Editing a nanobody against a minor capsid protein

The target is a minor capsid protein, represented by this sequence: MDTKQLDLDDRLADFFDKETGGTIMLGHMPENGQVSLLQDPGSAPTGAPYFNGNEPMSMQYEVLCSTQDYLTARQLLSPIANAISKISGETVQSQNGTFTCDHAEVTGFPFNQLVDTSGKMFWITNFIVYIDLIREE

The starting nanobody, numbered sequentially along its chain, is: ELQLVESGGGLVQAGGSLTVSCAASGFTHDFTLQGWSRQAPGKERELVAAILRSGFIIYADTVKGRFTISRDNAKNTLYLQMNSLKPEDTAMYYCAKSVIEDGIAKWYWGQGTQVTVSG

A model of the two together, with the target as the first chain:
């Protein structure tokens, strides 16, 4: 009756921190010059469960950046987009045995510039990570 | 075909409340972002509120605590509840939504609904 929490979010944040030299925020509104990783609804099985009970899943994510200018937004998001292309079972590994990673793909390149009256910009990049959920019985 | 239609604007006295809504039709994709912007005469269009696909909500500092954005995905409708309205809130309010089509972000805008707050 041991329930382990899926640690994919933490491992993605660790990987992005390593690849970009920055600190990615998990699930928090970013302050100026920060980047946050957010899990989206709509994560879903990509096929039938395997014979051993493991389940292939697509896990939807977005990256939200808050900046004061366009150039800074591109400088913050470009390394993230590049890092997404490197996501694999070798680069992103569960530390508690809850998943194995296959790959990821960008589903939406950096876009959606929202500007408030102070000139603060918000930028979004969407991506999907494909994993196998490991079920313990 | 693909349409965003705002409604619910009008005249209201300062301190009053108003709800504007945005109905979407013809869309087959999930929205990655849904939000409200506003533009007063002679001013630049500015963000009011947005809901990200993740459910995260962004408000402009000038409306925090007074405005509430919400959505009904079953009805494909986005709402903005505006309370404690001030004359400074007078503007044309635009609904905006984005989708990703073939890996490219595409924006759709409504025609706007006028909100006028008299002091």
């Amino acid at each position: 009756m041991d329930t382990k929490q899926l640690d994919l979010d933490d491992r993605l944040a660790d990987f992005f921190d390593k690849e970009t030299g920055g600190t990615i925020m998990l699930g928090h509104m970013p302050e100026n010059g920060q980047v946050s990783l957010l899990q989206d609804p709509g994560s879903a099985p990509t096929g039938a469960p395997y014979f051993n009970g493991n389940e292939p899943m697509s896990m939807q994510y977005e990256v939200l950046c808050s900046t004061q200018d366009y150039l800074t937004a591109r400088q913050l998001l470009s390394p993230i987009a590049n890092a997404i292309s490197k996501i694999s079972g070798e680069t992103v590994q569960s530390q508690n045995g809850t998943f194995t990673c296959d790959h990821a793909e960008v589903t939406g390149f950096p876009f959606n510039q929202l500007v408030d009256t102070s000139g603060k910009m918000f930028w979004i990049t969407n991506f999907i990570v494909y994993i196998d959920l490991i079920r313990e019985e | 075909e693909l349409q965003l239609v705002e409604s619910g604007g009008g005249l209201v006295q300062a301190g009053g409340s108003l709800t504007v809504s945005c109905a979407a039709s013809g869309f087959t994709h999930d929205f990655t972002l849904q939000g409200w912007s506003r533009q007063a005469p002679g001013k630049e269009r500015e963000l009011v509120a947005a809901i990200l696909r993740s459910g995260f909500i962004i408000y402009a500092d000038t409306v925090k605590g007074r405005f509430t954005i919400s959505r009904d995905n079953a009805k494909n409708t986005l709402y903005l509840q505006m309370n404690s309205l001030k004359p400074e809130d007078t503007a044309m309010y635009y609904c905006a939504k984005s989708v990703i089509e073939d890996g490219i972000a595409k924006w759709y805008w409504g025609q706007g609904t006028q909100v006028t707050v008299s002091g």

Nothing here is measured, as all structures and outcomes are computed predictions.

The first step is Phe56Met, in the binder's CDR2, which on this prediction would make binding stronger. Phe56 lies against Gly27, His28, Met29 and Leu38 of the target. Methionine keeps all but Gly27, while binder Leu33 loses contact with target Ile124. A flexible chain may suit this patch better than a rigid ring, although the contacts alone do not explain the gain. The variant becomes the parent sequence.

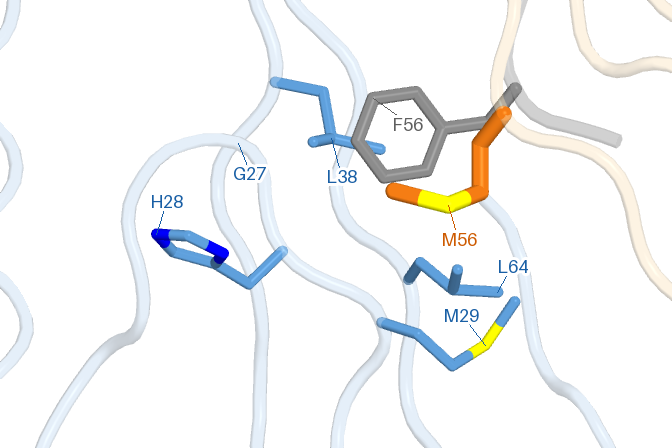
Phe56Met with target Gly27, His28, Met29, Leu38 and Leu64, showing the old side chain in gray, the new in orange and target residues in blue. Only one of the repeated predictions is pictured each time, with dashes for its possible hydrogen bonds; a bond that most other predictions lack is treated as absent in the text.

With Ile58Arg in CDR2 and Ala105Gln in CDR3, we would expect binding far weaker than that of the parent sequence. Ile58 rests on target Phe122, and Ala105 grazes target Phe109 and Asn112. The variant cannot be placed reliably. A charged group may be unwelcome at the hydrophobic Phe122 contact, but either edit could be responsible, and both are dropped.

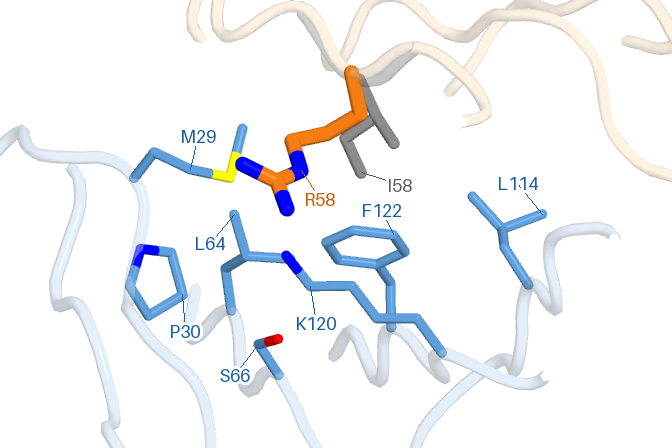
Ile58Arg overlaid on the parent pose, near target Met29, Lys120 and Phe122.

Modelling Ile104Gly with Ala105Ser, both in CDR3, suggests essentially unchanged binding. Position 104 only brushes target Phe109, with or without a side chain. Ser105 turns a marginal contact with target Asn112 into a hydrogen bond, which may merely replace bonds to water. The parent sequence stands.

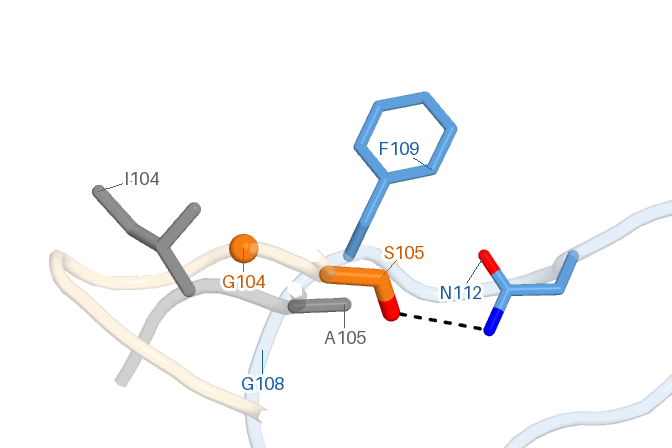
Ile104Gly and Ala105Ser with target Gly108, Phe109 and Asn112.

Next to the parent sequence, a variant pairing Ala50Tyr in CDR2 with Ile104Gly is predicted to bind far better. Alanine hardly reaches target Leu114, whereas tyrosine packs against it; position 104 still skims target Phe109. Binder Leu33 gains contacts with target Asn112 and Ile124, and framework Glu46 gains a hydrogen bond to the backbone of target Thr117. The ring plausibly fills a gap over Leu114, though neither edit is tested alone. Both are carried forward.

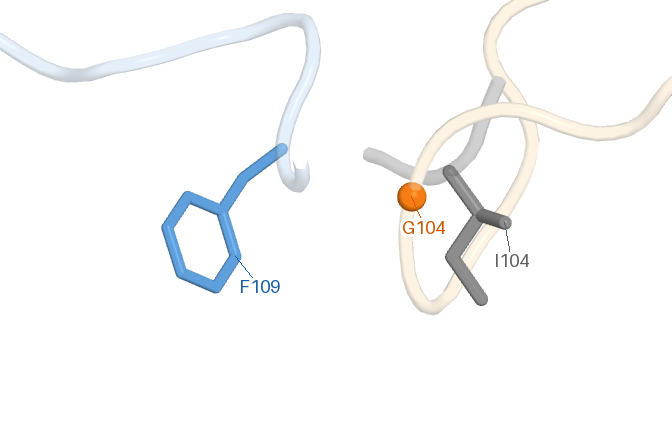
Ile104Gly beside target Phe109.

For Gln34Met in CDR1 with Trp107Thr in CDR3, the computed verdict is worse binding. Neither residue at position 34 touches the target consistently. Trp107 covers target Asn112 and Leu114, while the smaller threonine only grazes Asn112, and binder Leu33 loses target Ile124. Lost packing may contribute, but so may an effect of Met34 within the nanobody. Neither edit is kept.

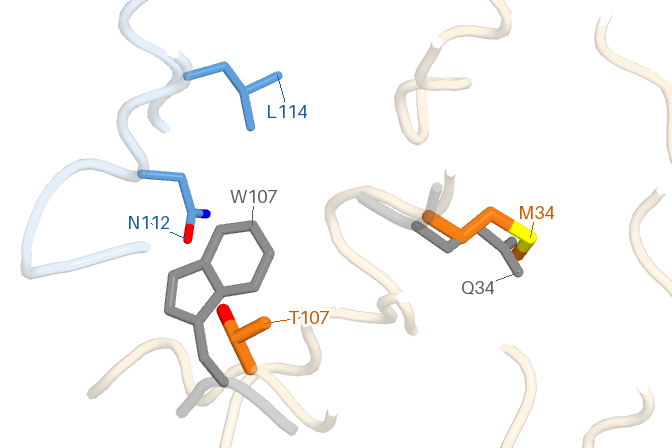
Gln34Met and Trp107Thr with target Asn112 and Leu114.

Ser54Asn, in CDR2, would weaken binding on this prediction. Serine touches target Leu38, makes backbone hydrogen bonds to target Asp40 and Glu62, and bonds to Glu62 through its hydroxyl. Asparagine lies against Leu38 and Asp40 but retains only the backbone bond to Glu62, and binder Leu52 loses target Ile124. A small hydroxyl seems to fit this acidic site better than a longer amide, and serine stays.

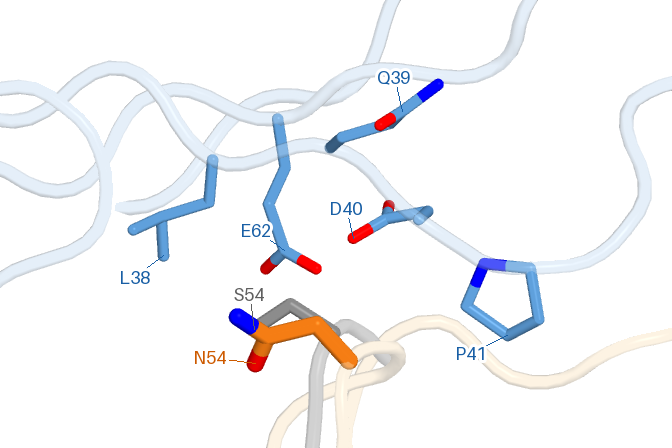
Ser54Asn with target Leu38, Asp40 and Glu62.

For Tyr50Ala with Met56Leu, we would expect much weaker binding than for the parent sequence. Ala50 scarcely meets target Leu114, and Leu56 keeps target Met29 and Leu38 but loses His28. Binder Ile58 gains target Met29, yet binder Leu33 and Leu47 lose target Asn112 and Val115 respectively, and binder Arg53 loses its backbone bond to target Glu62. This agrees with a useful role for the tyrosine, although leucine may share the blame. The pair is discarded.

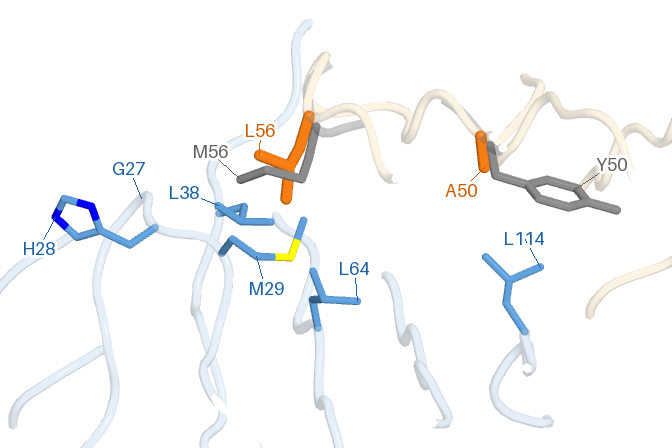
Tyr50Ala and Met56Leu with target His28, Met29, Leu38 and Leu114.

Modelling Ser54Gly with the CDR3 edit Ser98Glu suggests far poorer binding. No dependable pose emerges, so any explanation rests on the old contacts. Glycine removes the hydroxyl that bonds to target Glu62, while glutamate adds bulk and charge where Ser98 just reaches target Asn112. Either could be costly, and neither is retained.

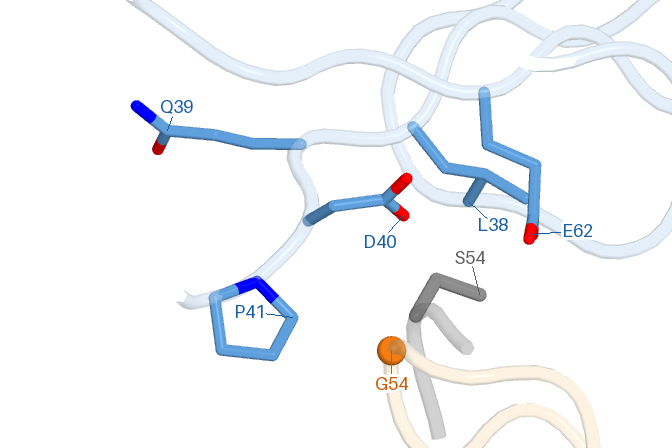
Ser54Gly overlaid on the parent pose, near target Leu38, Asp40 and Glu62.

Compared with the parent sequence, the variant carrying Leu33Tyr in CDR1 and Trp107Tyr is predicted to bind far worse. Both original residues contact target Asn112 and Leu114, and Leu33 also meets target Ile124. The new arrangement is uncertain, but tyrosine might crowd position 33 while covering less surface at 107. Both edits are set aside.

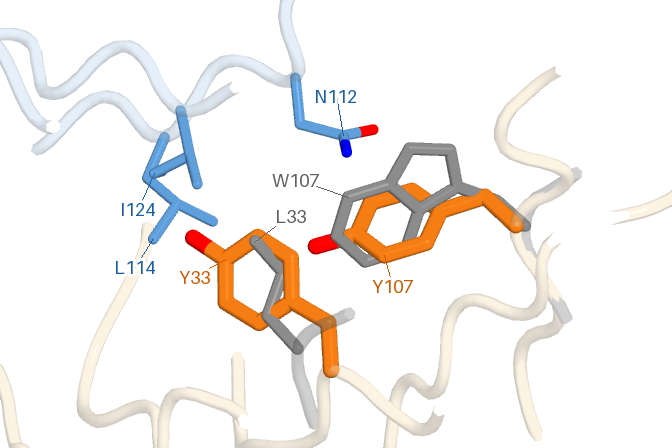
Leu33Tyr and Trp107Tyr overlaid on the parent pose, with target Asn112, Leu114 and Ile124.

For Leu33Ile alone, the prediction is worse binding. Isoleucine holds target Asn112 and Ile124 but loses Leu114. Binder Thr32 also parts from target Asn126, and framework Glu46 and Leu47 lose their hydrogen bonds to the target backbone at Thr117 and Val115. Branching closer to the main chain apparently disturbs the fit well beyond this position, so leucine remains.

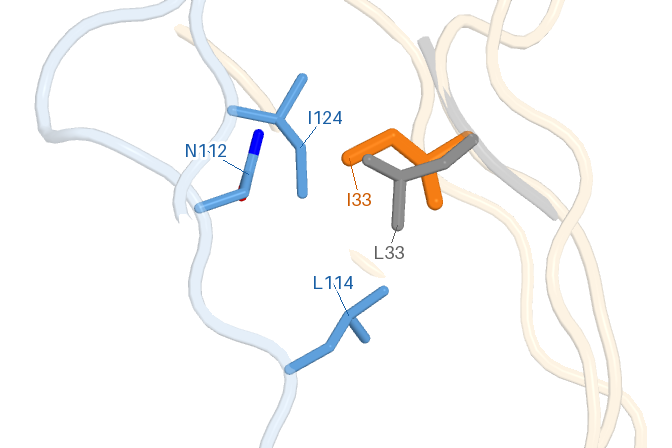
Leu33Ile with target Asn112, Leu114 and Ile124.

The next step combines Thr32Ile in CDR1 with Trp107Thr and would, as modelled, leave binding about the same. Isoleucine meets target Asn126 as threonine does. Thr107 again gives up the packing on target Asn112 and Leu114, but binder Ala105 gains a main-chain hydrogen bond with target Phe109. That bond or the isoleucine may offset the loss, or tryptophan may matter less than its contacts imply. The parent sequence is unchanged.

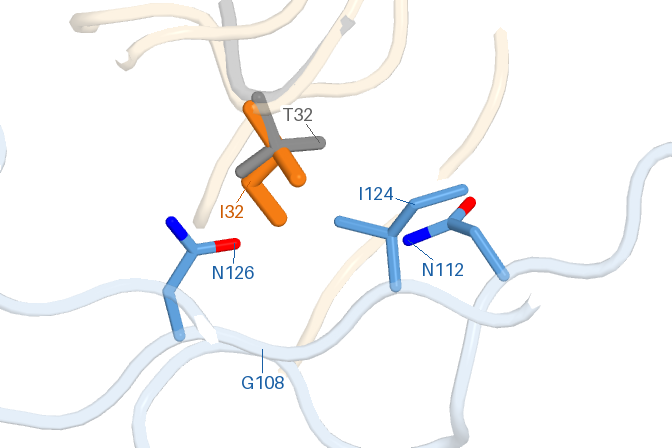
Thr32Ile with target Gly108, Asn112, Ile124 and Asn126.

When Thr32Ile is paired with Arg53Pro in CDR2, we would expect binding far below that of the parent sequence. Thr32 contacts target Asn126, while Arg53 lies against target Asp40 and bonds through its backbone to target Glu62. The variant has no trustworthy placement. Proline is the likelier cause, since it restricts the loop and lacks an amide hydrogen, and Thr32Ile is tolerated in the preceding pairing. Neither edit is adopted.

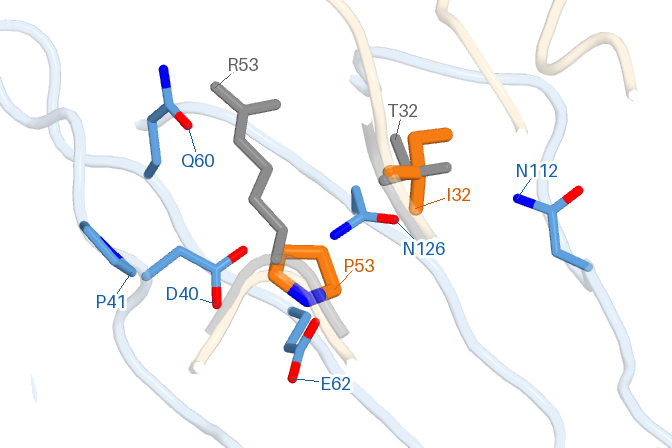
Thr32Ile and Arg53Pro with target Asp40, Glu62 and Asn126.

The calculation for Leu52Lys in CDR2 with Ile100Leu in CDR3 suggests much poorer binding. Leu52 sits against target Glu62, Leu64 and Ile124, and Ile100 against target Thr107; the new contacts cannot be assigned. Although lysine could in principle pair with Glu62, burying its charge beside hydrophobic residues may cost more. The effect of Ile100Leu is not separable, and both are dropped.

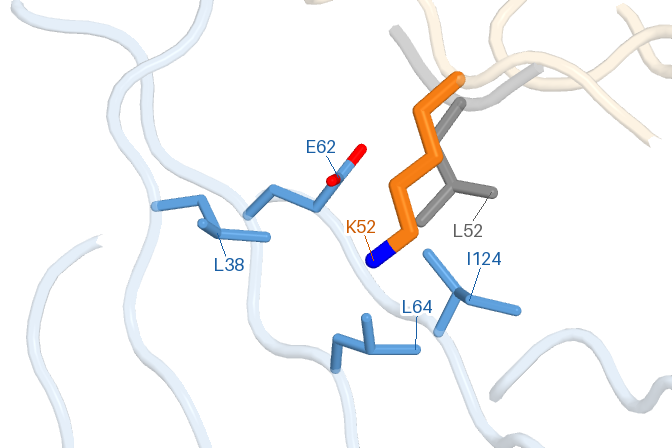
Leu52Lys overlaid on the parent pose, with target Glu62, Leu64 and Ile124.

Relative to the parent sequence, the Tyr50Met and Ser54Lys variant is predicted to bind far worse. It gives up both the ring on target Leu114 and the hydroxyl bonded to target Glu62, and finds no convincing pose. Lysine may be too long for the serine's site despite the neighbouring acids, though methionine could also contribute. The parent sequence is retained.

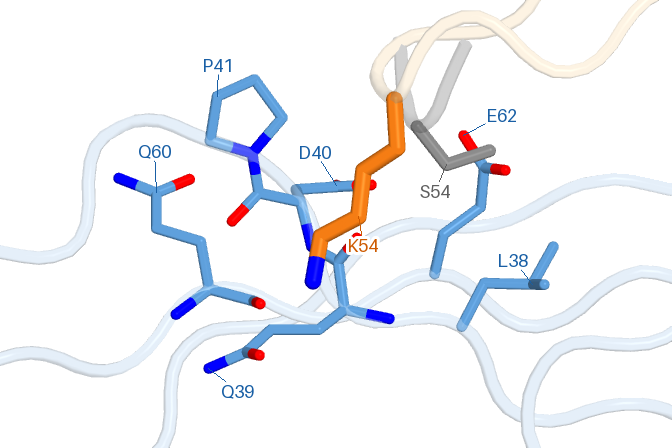
Ser54Lys overlaid on the parent pose, near target Leu38, Asp40 and Glu62.

For Leu52Asp with Ile100Gln, the computed verdict is far worse binding. The bound geometry is unresolved, but aspartate would bring a like charge near target Glu62 and withdraw hydrophobic contact from target Leu64 and Ile124. Glutamine would also make the contact with target Thr107 more polar. Either change might explain the result, and neither is kept.

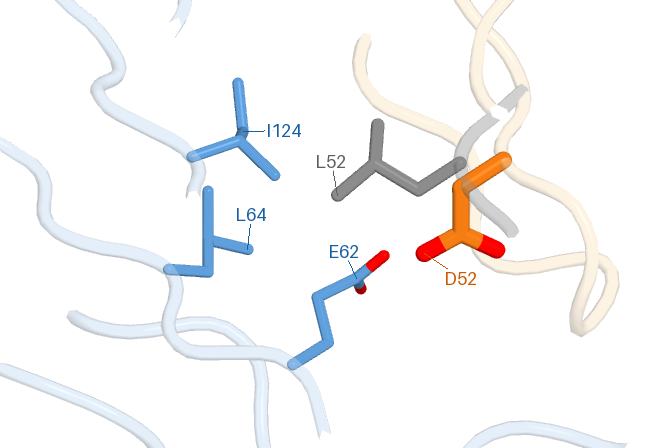
Leu52Asp overlaid on the parent pose, with target Glu62, Leu64 and Ile124.

Ile58Val with Ser98Gly would, on this prediction, make binding much weaker. Valine shortens the side chain resting on target Phe122, and glycine could loosen CDR3 where serine lightly touches target Asn112. Without a reliable pose, the contacts do not explain so large an effect from such small changes. Both edits are rejected.

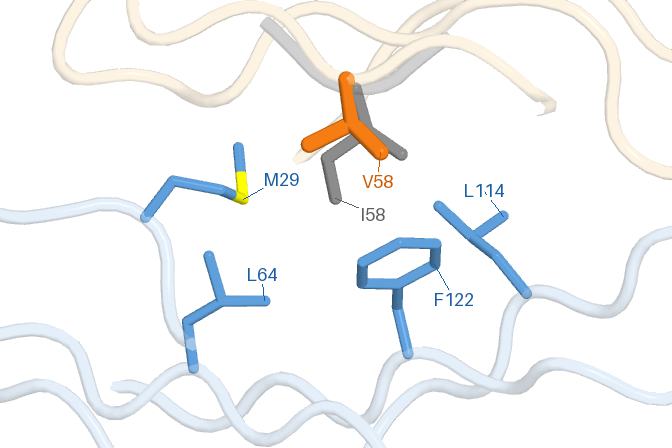
Ile58Val overlaid on the parent pose, with target Met29, Leu64, Leu114 and Phe122.

The best design overall carries Ala50Tyr, Phe56Met and Ile104Gly. It is predicted to bind far better than the starting nanobody, with moderate confidence in the modelled interface. Its sequence is: ELQLVESGGGLVQAGGSLTVSCAASGFTHDFTLQGWSRQAPGKERELVAYILRSGMIIYADTVKGRFTISRDNAKNTLYLQMNSLKPEDTAMYYCAKSVIEDGGAKWYWGQGTQVTVSG

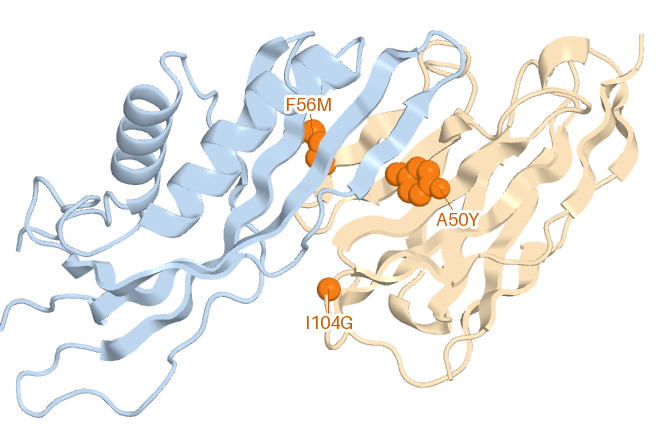
The final complex, with the target in pale blue, the binder in pale orange and side chains that differ from the start as orange spheres.

The predictions favor a binder that covers the hydrophobic face of the target's strands with closely fitting side chains. Binder Leu33 and an aromatic Tyr50 meet target Leu114, binder Leu52 meets target Leu64 and Ile124, and binder Ile58 meets target Phe122. Beside target His28 and Met29, methionine is preferred to phenylalanine at position 56. At the acidic patch of target Asp40 and Glu62, the favored arrangement is a small hydroxyl at binder position 54 and a backbone free to form hydrogen bonds at 53 and 54. Framework Glu46 and Leu47 hold the target from Val115 to Thr117, although neither is varied.

Binder positions 32, 104, 105 and 107 accept some substitutions in particular pairings. The predictions disfavor isoleucine at 33 and asparagine at 54. With less certainty, because the edits come in pairs, they also argue against charges at 52, 54 or 58, proline at 53, a bulky ring at 33, and removing the ring at 50 or the serine at 98.